Biochemist: What surface does this 91-residue minibinder cover on its target, a Panacea domain-containing protein from Veillonella?

The target sequence is: MEAMKVAEFIITQYYNMNKPITNLKLQKLLYFVQGASLAIFDEPAFTDTIEAWRYGPVVPNVYYPYSLYGPLKIRVKYEEELEDGVTRKIALFISHYYKDTDPFDLVRETHEPNSPWDKVYNKASASKEITIDSIKSYFRTRYLAEWFPNEL

The starting binder is: MDRIEELAEKAEEAIQNPNLSLDEKAKKFLEIYKELKEEYGSDSELKEYFADFEQAAEQFADRNPSGSRAALFLLWISLIMLLEKIQEMQQ

The two are predicted to dock like this:
Amino acid sequence: MEAMKVAEFIITQYYNMNKPITNLKLQKLLYFVQGASLAIFDEPAFTDTIEAWRYGPVVPNVYYPYSLYGPLKIRVKYEEELEDGVTRKIALFISHYYKDTDPFDLVRETHEPNSPWDKVYNKASASKEITIDSIKSYFRTRYLAEWFPNEL
Amino acid sequence: MDRIEELAEKAEEAIQNPNLSLDEKAKKFLEIYKELKEEYGSDSELKEYFADFEQAAEQFADRNPSGSRAALFLLWISLIMLLEKIQEMQQ
Repeated sequence: MEAMKVAEFIITQYYNMNKPITNLKLQKLLYFVQGASLAIFDEPAFTDTIEAWRYGPVVPNVYYPYSLYGPLKIRVKYEEELEDGVTRKIALFISHYYKDTDPFDLVRETHEPNSPWDKVYNKASASKEITIDSIKSYFRTRYLAEWFPNEL
Repeated sequence: MDRIEELAEKAEEAIQNPNLSLDEKAKKFLEIYKELKEEYGSDSELKEYFADFEQAAEQFADRNPSGSRAALFLLWISLIMLLEKIQEMQQ
């Protein structure tokens, strides 16, 4: 699935909540959607590449279409085109879980030591790509217990 | 409206509760679902939402240990989607 379809769904969710989203927050939520899909279902939500940029993980194929907004809110409602399925459910979950989270707090989370971003951005590497294997491994230990705490 | 919001909060509290096992969380979701089915079960606009939850419940009951968190996620989110649809219809 293309990340742009997931992005349009997220933008529409925030429009409907009367909490229009910025491009900065949108990029972080796309990263969390991918991470949740990989951690919970062992499958990527979308095929687009995620890169390590100064302010955290970014999906360039979504970033550039919305770059004209700058720091402004994206006040757009799309007709729903994200088909029913696992990806839509994950995107709905992530949209609601982080509905009140400040975008810069999300940036701070993505910058945590040993995060997928941290392993790529601060390295003398030819590639900016944050791999799906790195995301899956990190999300399984860092985020599954936060989202689904268990008591044995 | 307070009732639907209250049930959604109960579902969220259950998923977030570290003292509940996966089975105990699922039981909480099934209890909420039963209440919704009794009140709204004949509403044709909700037919697909009921079917989605019931399929998730079957998958949870038949789960392998390695798939337990995914099965619980599907059960929980399908309940949330049902609750949100009911809330939307009441506007």

Structural biologist: A largely hydrophobic patch and a neighboring loop. Binder helix 4 lies across target Ile40, Phe41, Lys89, Ile90, Leu92 and Phe93, while helices 1 and 2 meet the target loop from Phe148 to Asn150. All structures and outcomes here are computed, not measured.

Biochemist: Binder Ala70, in helix 4, rests on target Phe41. Is Ala70 to Asn expected to make the binder hold the target less well?

Structural biologist: Yes, predicted binding is much weaker. No reliable bound arrangement emerges, but a short polar amide may be poorly suited to this hydrophobic spot.

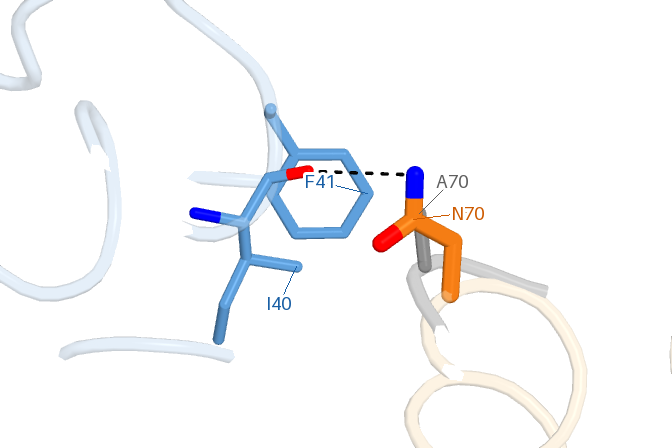
Ala70 to Asn beside target Ile40 and Phe41, with the old side chain gray, the new one orange and target residues blue. The close-ups each come from a single predicted structure, whose polar contacts are dashed; some don't hold up in repeat predictions, and the text doesn't count them.

Biochemist: Binder Gln16 in helix 1 and loop residues Pro18 and Ser21 graze the target around Pro149 to Glu151. Do Gln16 to Ile, Pro18 to Glu and Ser21 to Tyr reduce the computed affinity?

Structural biologist: Yes, predicted affinity falls sharply. The binder cannot be placed confidently, so contacts offer no explanation. Losing proline might loosen its loop.

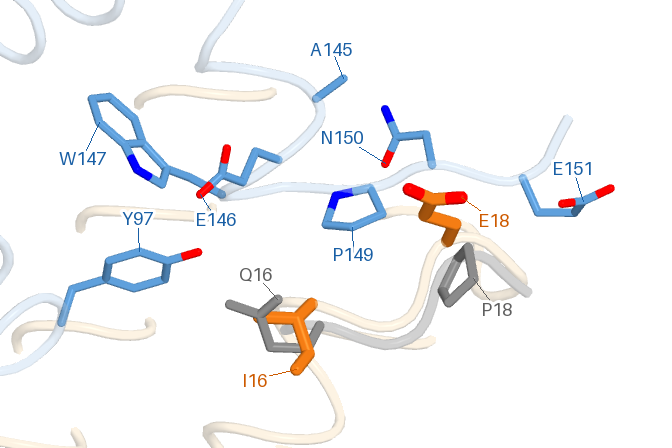
Gln16 to Ile and Pro18 to Glu, overlaid on the earlier pose, near target Tyr97, Trp147, Pro149 and Glu151.

Biochemist: Met81, in binder helix 4, lies against target Lys89 and Leu92. Is modelled binding enhanced by Met81 to Asp?

Structural biologist: No, it is predicted to diminish. The new placement is uncertain, though a short, charged aspartate probably cannot replace methionine's nonpolar packing.

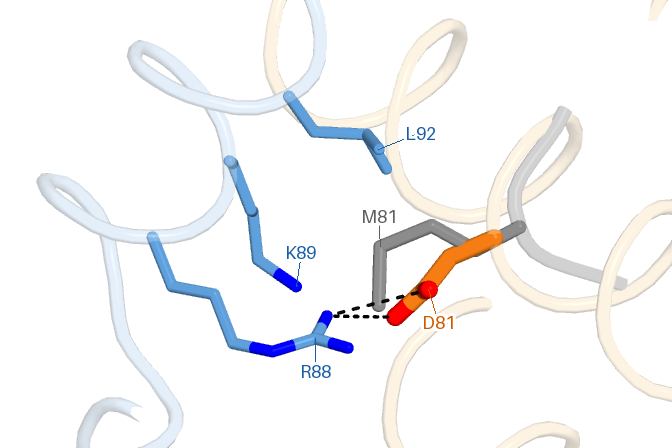
Met81 to Asp near target Arg88, Lys89 and Leu92.

Biochemist: Back at binder Ala70, against target Phe41, is Ala70 to Arg expected to enhance binding?

Structural biologist: Yes, it enhances predicted binding, and this becomes the working design. Arg70 contacts target Ile40 and Phe41 and hydrogen-bonds to the Ile40 backbone. Unlike asparagine, it probably has the length to cover the patch while placing its polar tip usefully. Elsewhere, binder Leu20 gains a backbone hydrogen bond with target Glu151, and binder Arg69 meets target Phe148.

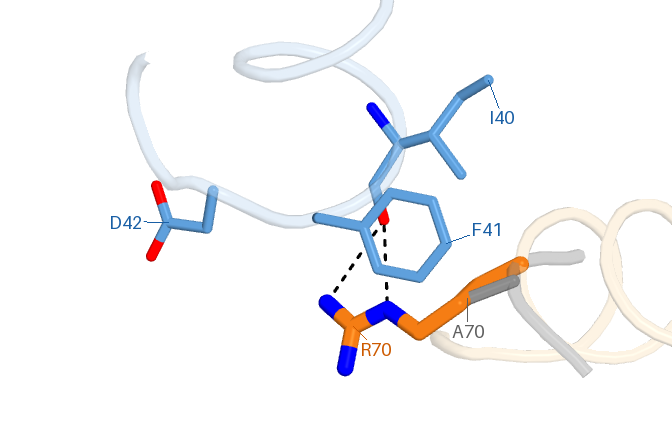
Ala70 to Arg beside target Ile40, Phe41 and Asp42.

Biochemist: Binder Ile15 in helix 1 touches target Phe148, Leu22 in helix 2 touches target Asn150, and Arg69 in helix 4 contacts both, plus target Leu144. True or false: Ile15 to Leu, Leu22 to Phe and Arg69 to Tyr strengthen modelled binding.

Structural biologist: True, predicted binding improves greatly, and all three are carried forward. Leu15 keeps target Phe148, Tyr69 keeps Leu144 and Phe148, and Phe22 reaches both Phe148 and Asn150, with a backbone hydrogen bond to the latter. Enclosing Phe148 with aromatic rings plausibly outweighs several lost hydrogen bonds, though no single mutation can take the credit.

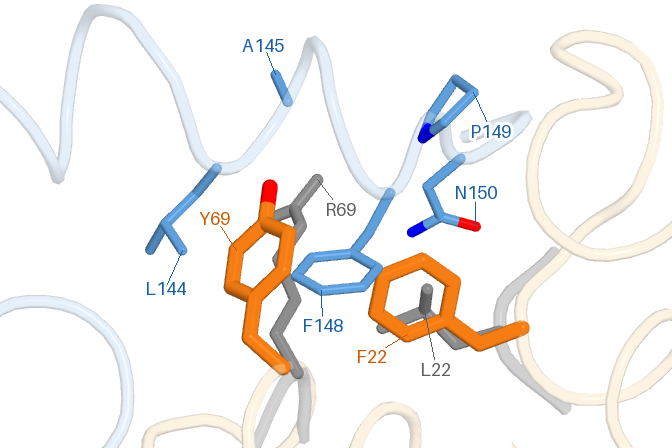
Arg69 to Tyr and Leu22 to Phe around target Leu144, Phe148 and Asn150.

Biochemist: Binder Ile77 in helix 4 contacts target Lys89 and Leu92, loop residue Asn19 skims target Glu151, and Glu31 in helix 2 has no lasting contact. Is a variant with all three mutated to Ala expected to bind less well than the working design?

Structural biologist: Yes, it is predicted to bind less well. Ala77 keeps target Lys89 but loses Leu92. That lost packing may be responsible, despite new contacts from binder helix 1 to target Phe93 and Tyr97.

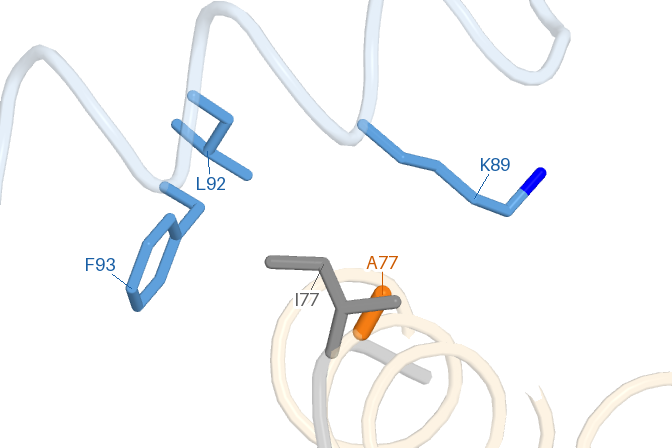
Ile77 to Ala near target Lys89, Leu92 and Phe93.

Biochemist: Leu72, in binder helix 4, only brushes target Phe148. Does Leu72 to Val reduce the computed affinity?

Structural biologist: No, predicted affinity stays about level, and Leu72 remains. Valine settles against Phe148, while backbone hydrogen bonds to the target loop are gained at binder Pro18 and lost at Phe22, perhaps cancelling out.

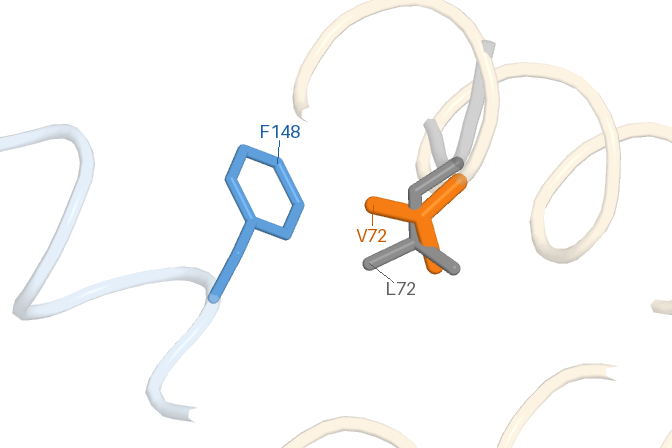
Leu72 to Val beside target Phe148.

Biochemist: Binder loop residue Ser21 lightly touches target Asn150 and Glu151. Is modelled binding enhanced by Ser21 to Thr?

Structural biologist: No, it is essentially unaltered in the prediction, so Ser21 stays. Threonine, similarly small and polar, remains peripheral. Binder Pro18 gains a backbone hydrogen bond with target Glu151 without evident benefit.

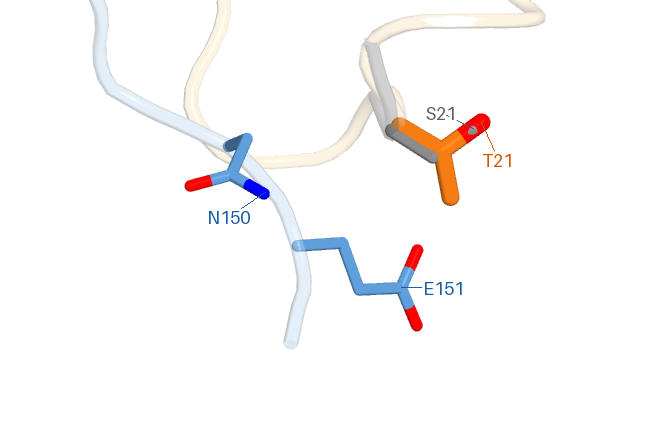
Ser21 to Thr near target Asn150 and Glu151.

Biochemist: Binder loop residue Asn17 grazes target Pro149, whose backbone accepts a hydrogen bond from Lys25 in binder helix 2. Phe73, in helix 4, nestles among target Ile40, Phe41, Lys89, Ile90, Phe93 and Phe148. Are Asn17 to Met, Lys25 to Val and Phe73 to Trp expected to enhance binding?

Structural biologist: No, they greatly reduce predicted binding, leaving no dependable model of the complex. Tryptophan may overfill the pocket, and valine cannot supply lysine's hydrogen bond.

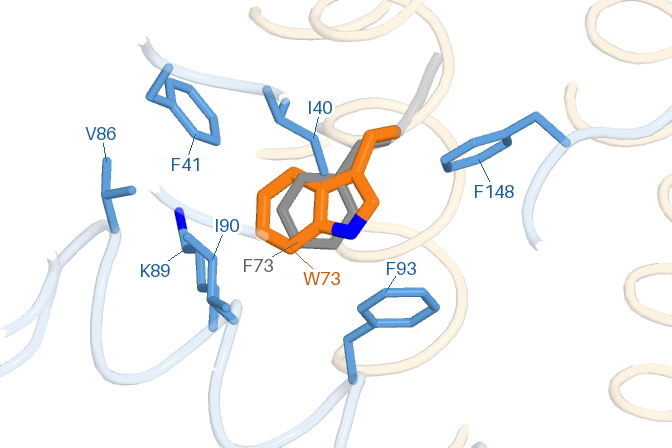
Phe73 to Trp among target Ile40, Phe41, Ile90, Phe93 and Phe148.

Biochemist: Return to binder Leu72, at the fringe of target Phe148. True or false: Leu72 to Trp strengthens predicted binding.

Structural biologist: False; modelled binding gets weaker. Tryptophan reaches Phe148, but binder Phe22 loses its hydrogen bond, and binder Pro18 and Arg70 lose packing on target Pro149 and Ile40. Despite some gains along the target loop, its bulk seems to unsettle the interface more than valine does.

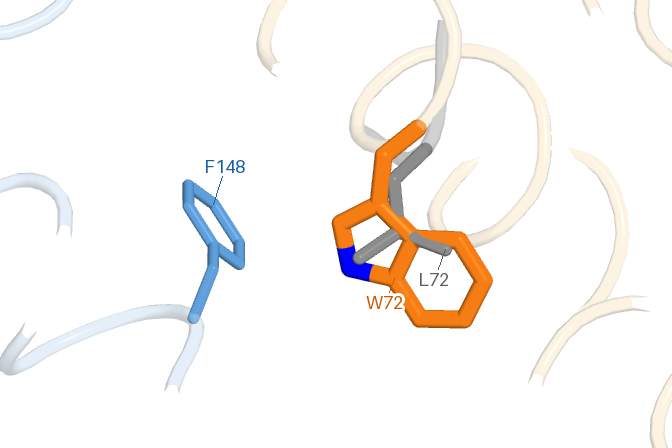
Leu72 to Trp beside target Phe148.

Biochemist: In binder helix 4, Trp76 lies on target Phe93 and Ile80 has no steady partner, while loop residue Asn17 skims target Pro149. Is the variant with Asn17 to Ser, Trp76 to Tyr and Ile80 to Leu expected to bind less well?

Structural biologist: No; it is predicted to bind better, and this variant becomes the working design. Ser17 stays marginal, Tyr76 retains target Phe93, and Leu80 reaches target Leu92 and His96. Binder Glu12 also gains a salt bridge with target Lys99, and binder Leu72 closes onto Phe148. Leucine's different branching may extend the hydrophobic contact, though its contribution is not isolated.

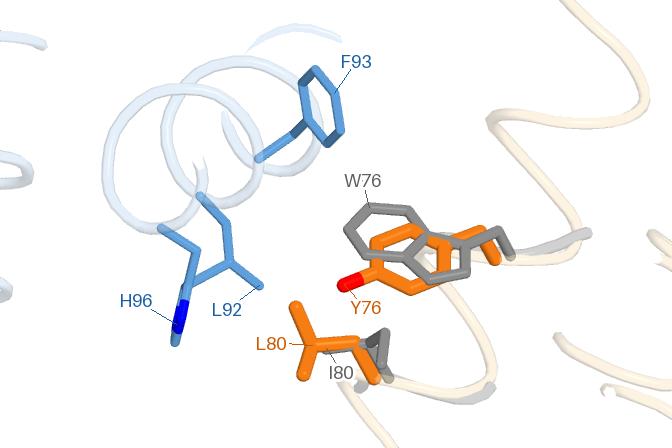
Trp76 to Tyr and Ile80 to Leu near target Leu92, Phe93 and His96.

Biochemist: Binder Leu15, Phe22 and Tyr69 all surround target Phe148. Do Leu15 to Val, Phe22 to Leu and Tyr69 to Asn reduce the expected affinity?

Structural biologist: Yes, computed affinity drops steeply. Val15 and Asn69 still touch target Phe148, but Leu22 does not, and Asn69 misses target Leu144. The smaller side chains probably leave this hydrophobic surface poorly covered.

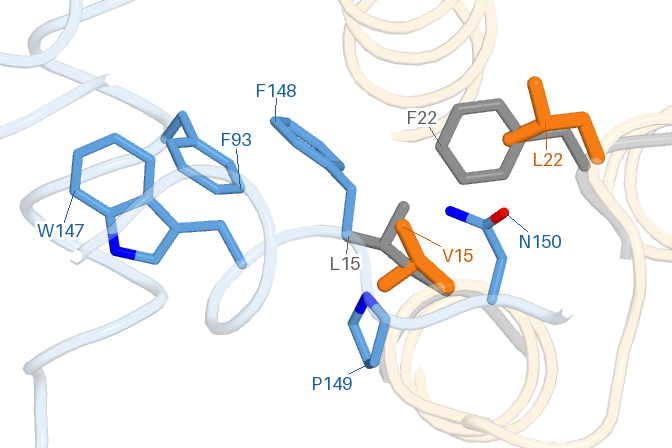
Leu15 to Val and Phe22 to Leu near target Phe93, Phe148 and Asn150.

Biochemist: Binder Phe22 contacts target Phe148 and Asn150, Tyr69 covers target Leu144 and Phe148, and Leu80 meets target Leu92 and His96. Is modelled binding enhanced by Phe22 to Ile, Tyr69 to Phe and Leu80 to Ser?

Structural biologist: No, it is predicted to be greatly diminished. The binder shifts, with Ile22 moving to target Glu151 and Ser80 to target Lys89. Binder Glu84 gains salt bridges, but Glu12 loses its own, and Leu20 and Lys25 lose their hydrogen bonds. Since Phe69 keeps tyrosine's partners, the other two mutations look likelier causes.

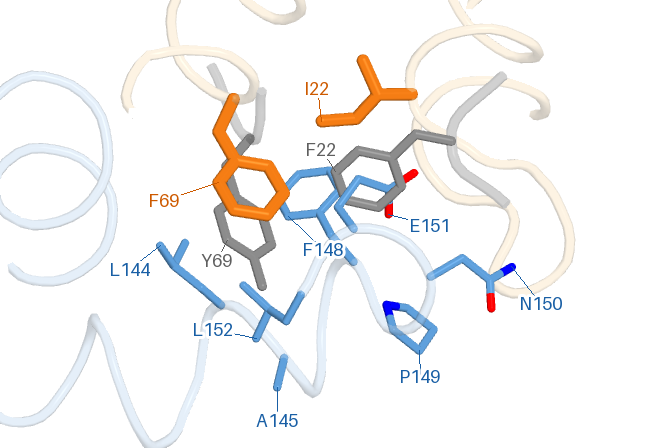
Tyr69 to Phe and Phe22 to Ile near target Leu144, Phe148, Asn150 and Glu151.

Biochemist: Binder Ser21 borders the target loop, Arg70 holds target Ile40 and Phe41, and Ile77 now contacts target Lys89, Leu92 and Phe93. Do Ser21 to Thr, Arg70 to Met and Ile77 to Ala enhance predicted binding?

Structural biologist: No, expected binding is about the same, so the working design stands. Met70 preserves arginine's packing without its hydrogen bond, and Thr21 meets target Glu151. Ala77 keeps only Lys89, but new contacts may compensate: binder Asp52 pairs with target Lys89, and Met81 reaches target Arg88 and Leu92.

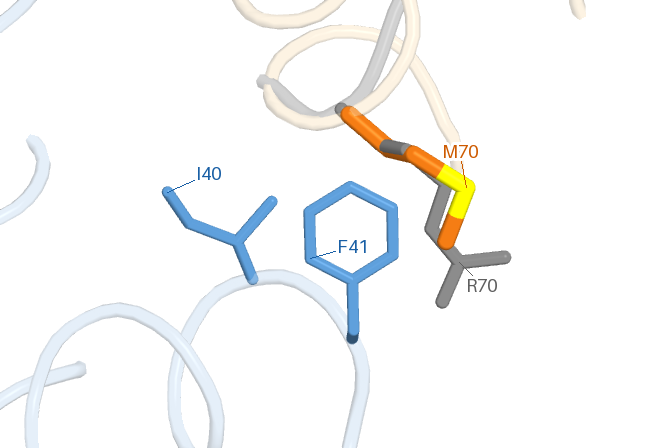
Arg70 to Met beside target Ile40 and Phe41.

Biochemist: Binder Asn19 brushes target Glu151, Tyr69 lies on target Leu144 and Phe148, and Phe73 fills the hydrophobic pocket. True or false: Asn19 to Ile, Tyr69 to Leu and Phe73 to Tyr strengthen modelled binding.

Structural biologist: False; predicted binding is far weaker, with no trustworthy placement. Burying a hydroxyl at position 73 could be costly, as could losing the ring at 69.

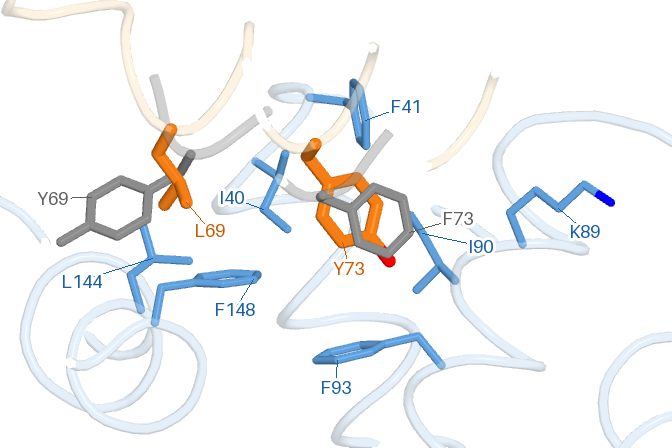
Phe73 to Tyr and Tyr69 to Leu among target Phe41, Phe93, Leu144 and Phe148.

Biochemist: Binder Ser17 grazes target Pro149, Arg70 hydrogen-bonds to target Ile40, and Leu80 spans target Leu92 and His96. Is the variant with Ser17 to Asn, Arg70 to Ile and Leu80 to Lys expected to bind less well than the working design?

Structural biologist: Yes, it is predicted to bind far less well. Asn17 makes no stable contact, Ile70 packs without the hydrogen bond, Lys80 loses target Leu92, and binder Glu12 loses its salt bridge. Because the Met70 variant tolerates losing that hydrogen bond, I suspect the charge at 80 or the branched shape at 70.

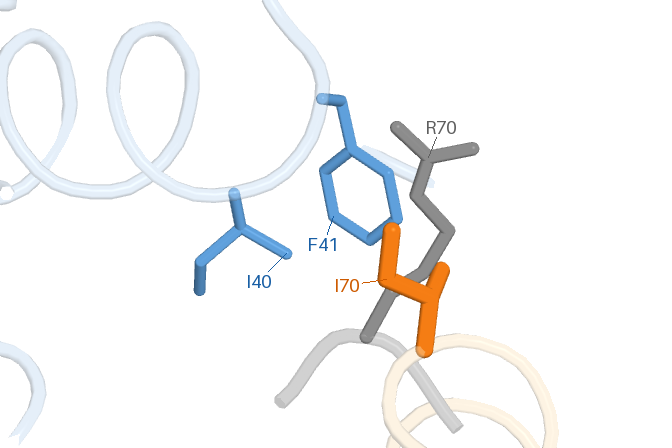
Arg70 to Ile beside target Ile40 and Phe41.

Biochemist: Glu12, in binder helix 1, pairs with target Lys99, Phe22 covers target Phe148 and Asn150, and Phe73 occupies the pocket. Do Glu12 to Asp, Phe22 to Met and Phe73 to Val reduce the computed affinity?

Structural biologist: Yes, they severely reduce predicted affinity. The shorter Asp12 loses the salt bridge, Met22 moves to target Glu151, and Val73 retains only target Phe148. An underfilled pocket is a plausible cause, though all three may contribute.

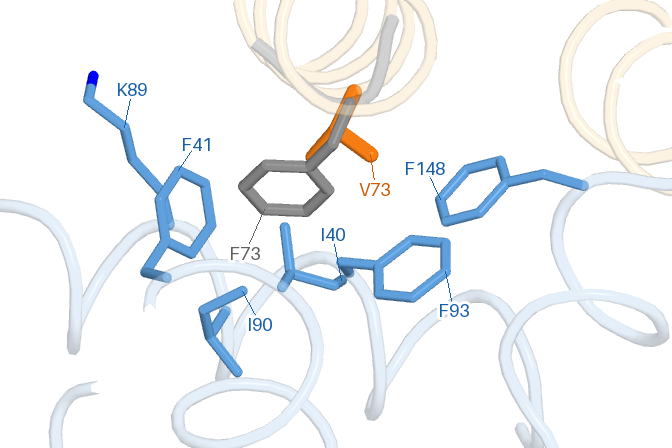
Phe73 to Val among target Ile40, Phe41, Lys89, Ile90, Phe93 and Phe148.

Biochemist: Which design comes out best overall?

Structural biologist: The one combining Ile15 to Leu, Asn17 to Ser, Leu22 to Phe, Arg69 to Tyr, Ala70 to Arg, Trp76 to Tyr and Ile80 to Leu. It is predicted to bind far better than the start, with a confidently modelled interface.

Its sequence is: MDRIEELAEKAEEALQSPNLSFDEKAKKFLEIYKELKEEYGSDSELKEYFADFEQAAEQFADRNPSGSYRALFLLYISLLMLLEKIQEMQQ

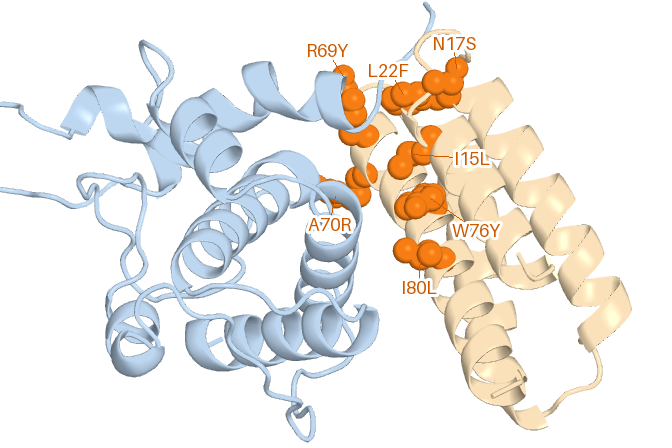
The final complex, with the target pale blue, the binder pale orange and side chains that differ from the start as orange spheres.

Biochemist: So what does this target want from a binder?

Structural biologist: The predictions favor well-fitted hydrophobic side chains. Binder Phe73 fills the central pocket, while Leu15 and the aromatic Phe22 and Tyr69 enclose target Phe148. Binder Tyr76, Ile77 and Leu80 cover the target helix from Lys89 to His96. Position 70 seems to suit a long side chain, arginine or perhaps methionine, across target Ile40 and Phe41. Polar contacts line the rim, with binder Glu12 reaching target Lys99, and binder Lys25 and the Leu20 backbone hydrogen-bonding to the target loop.

The predictions disfavor Asn at binder position 70, Asp at 81 and Trp at 72. Every variant replacing Phe22 or Phe73, or making position 80 polar, also fares much worse. Those variants carry other mutations too, but they argue for keeping both rings and a nonpolar side chain at 80.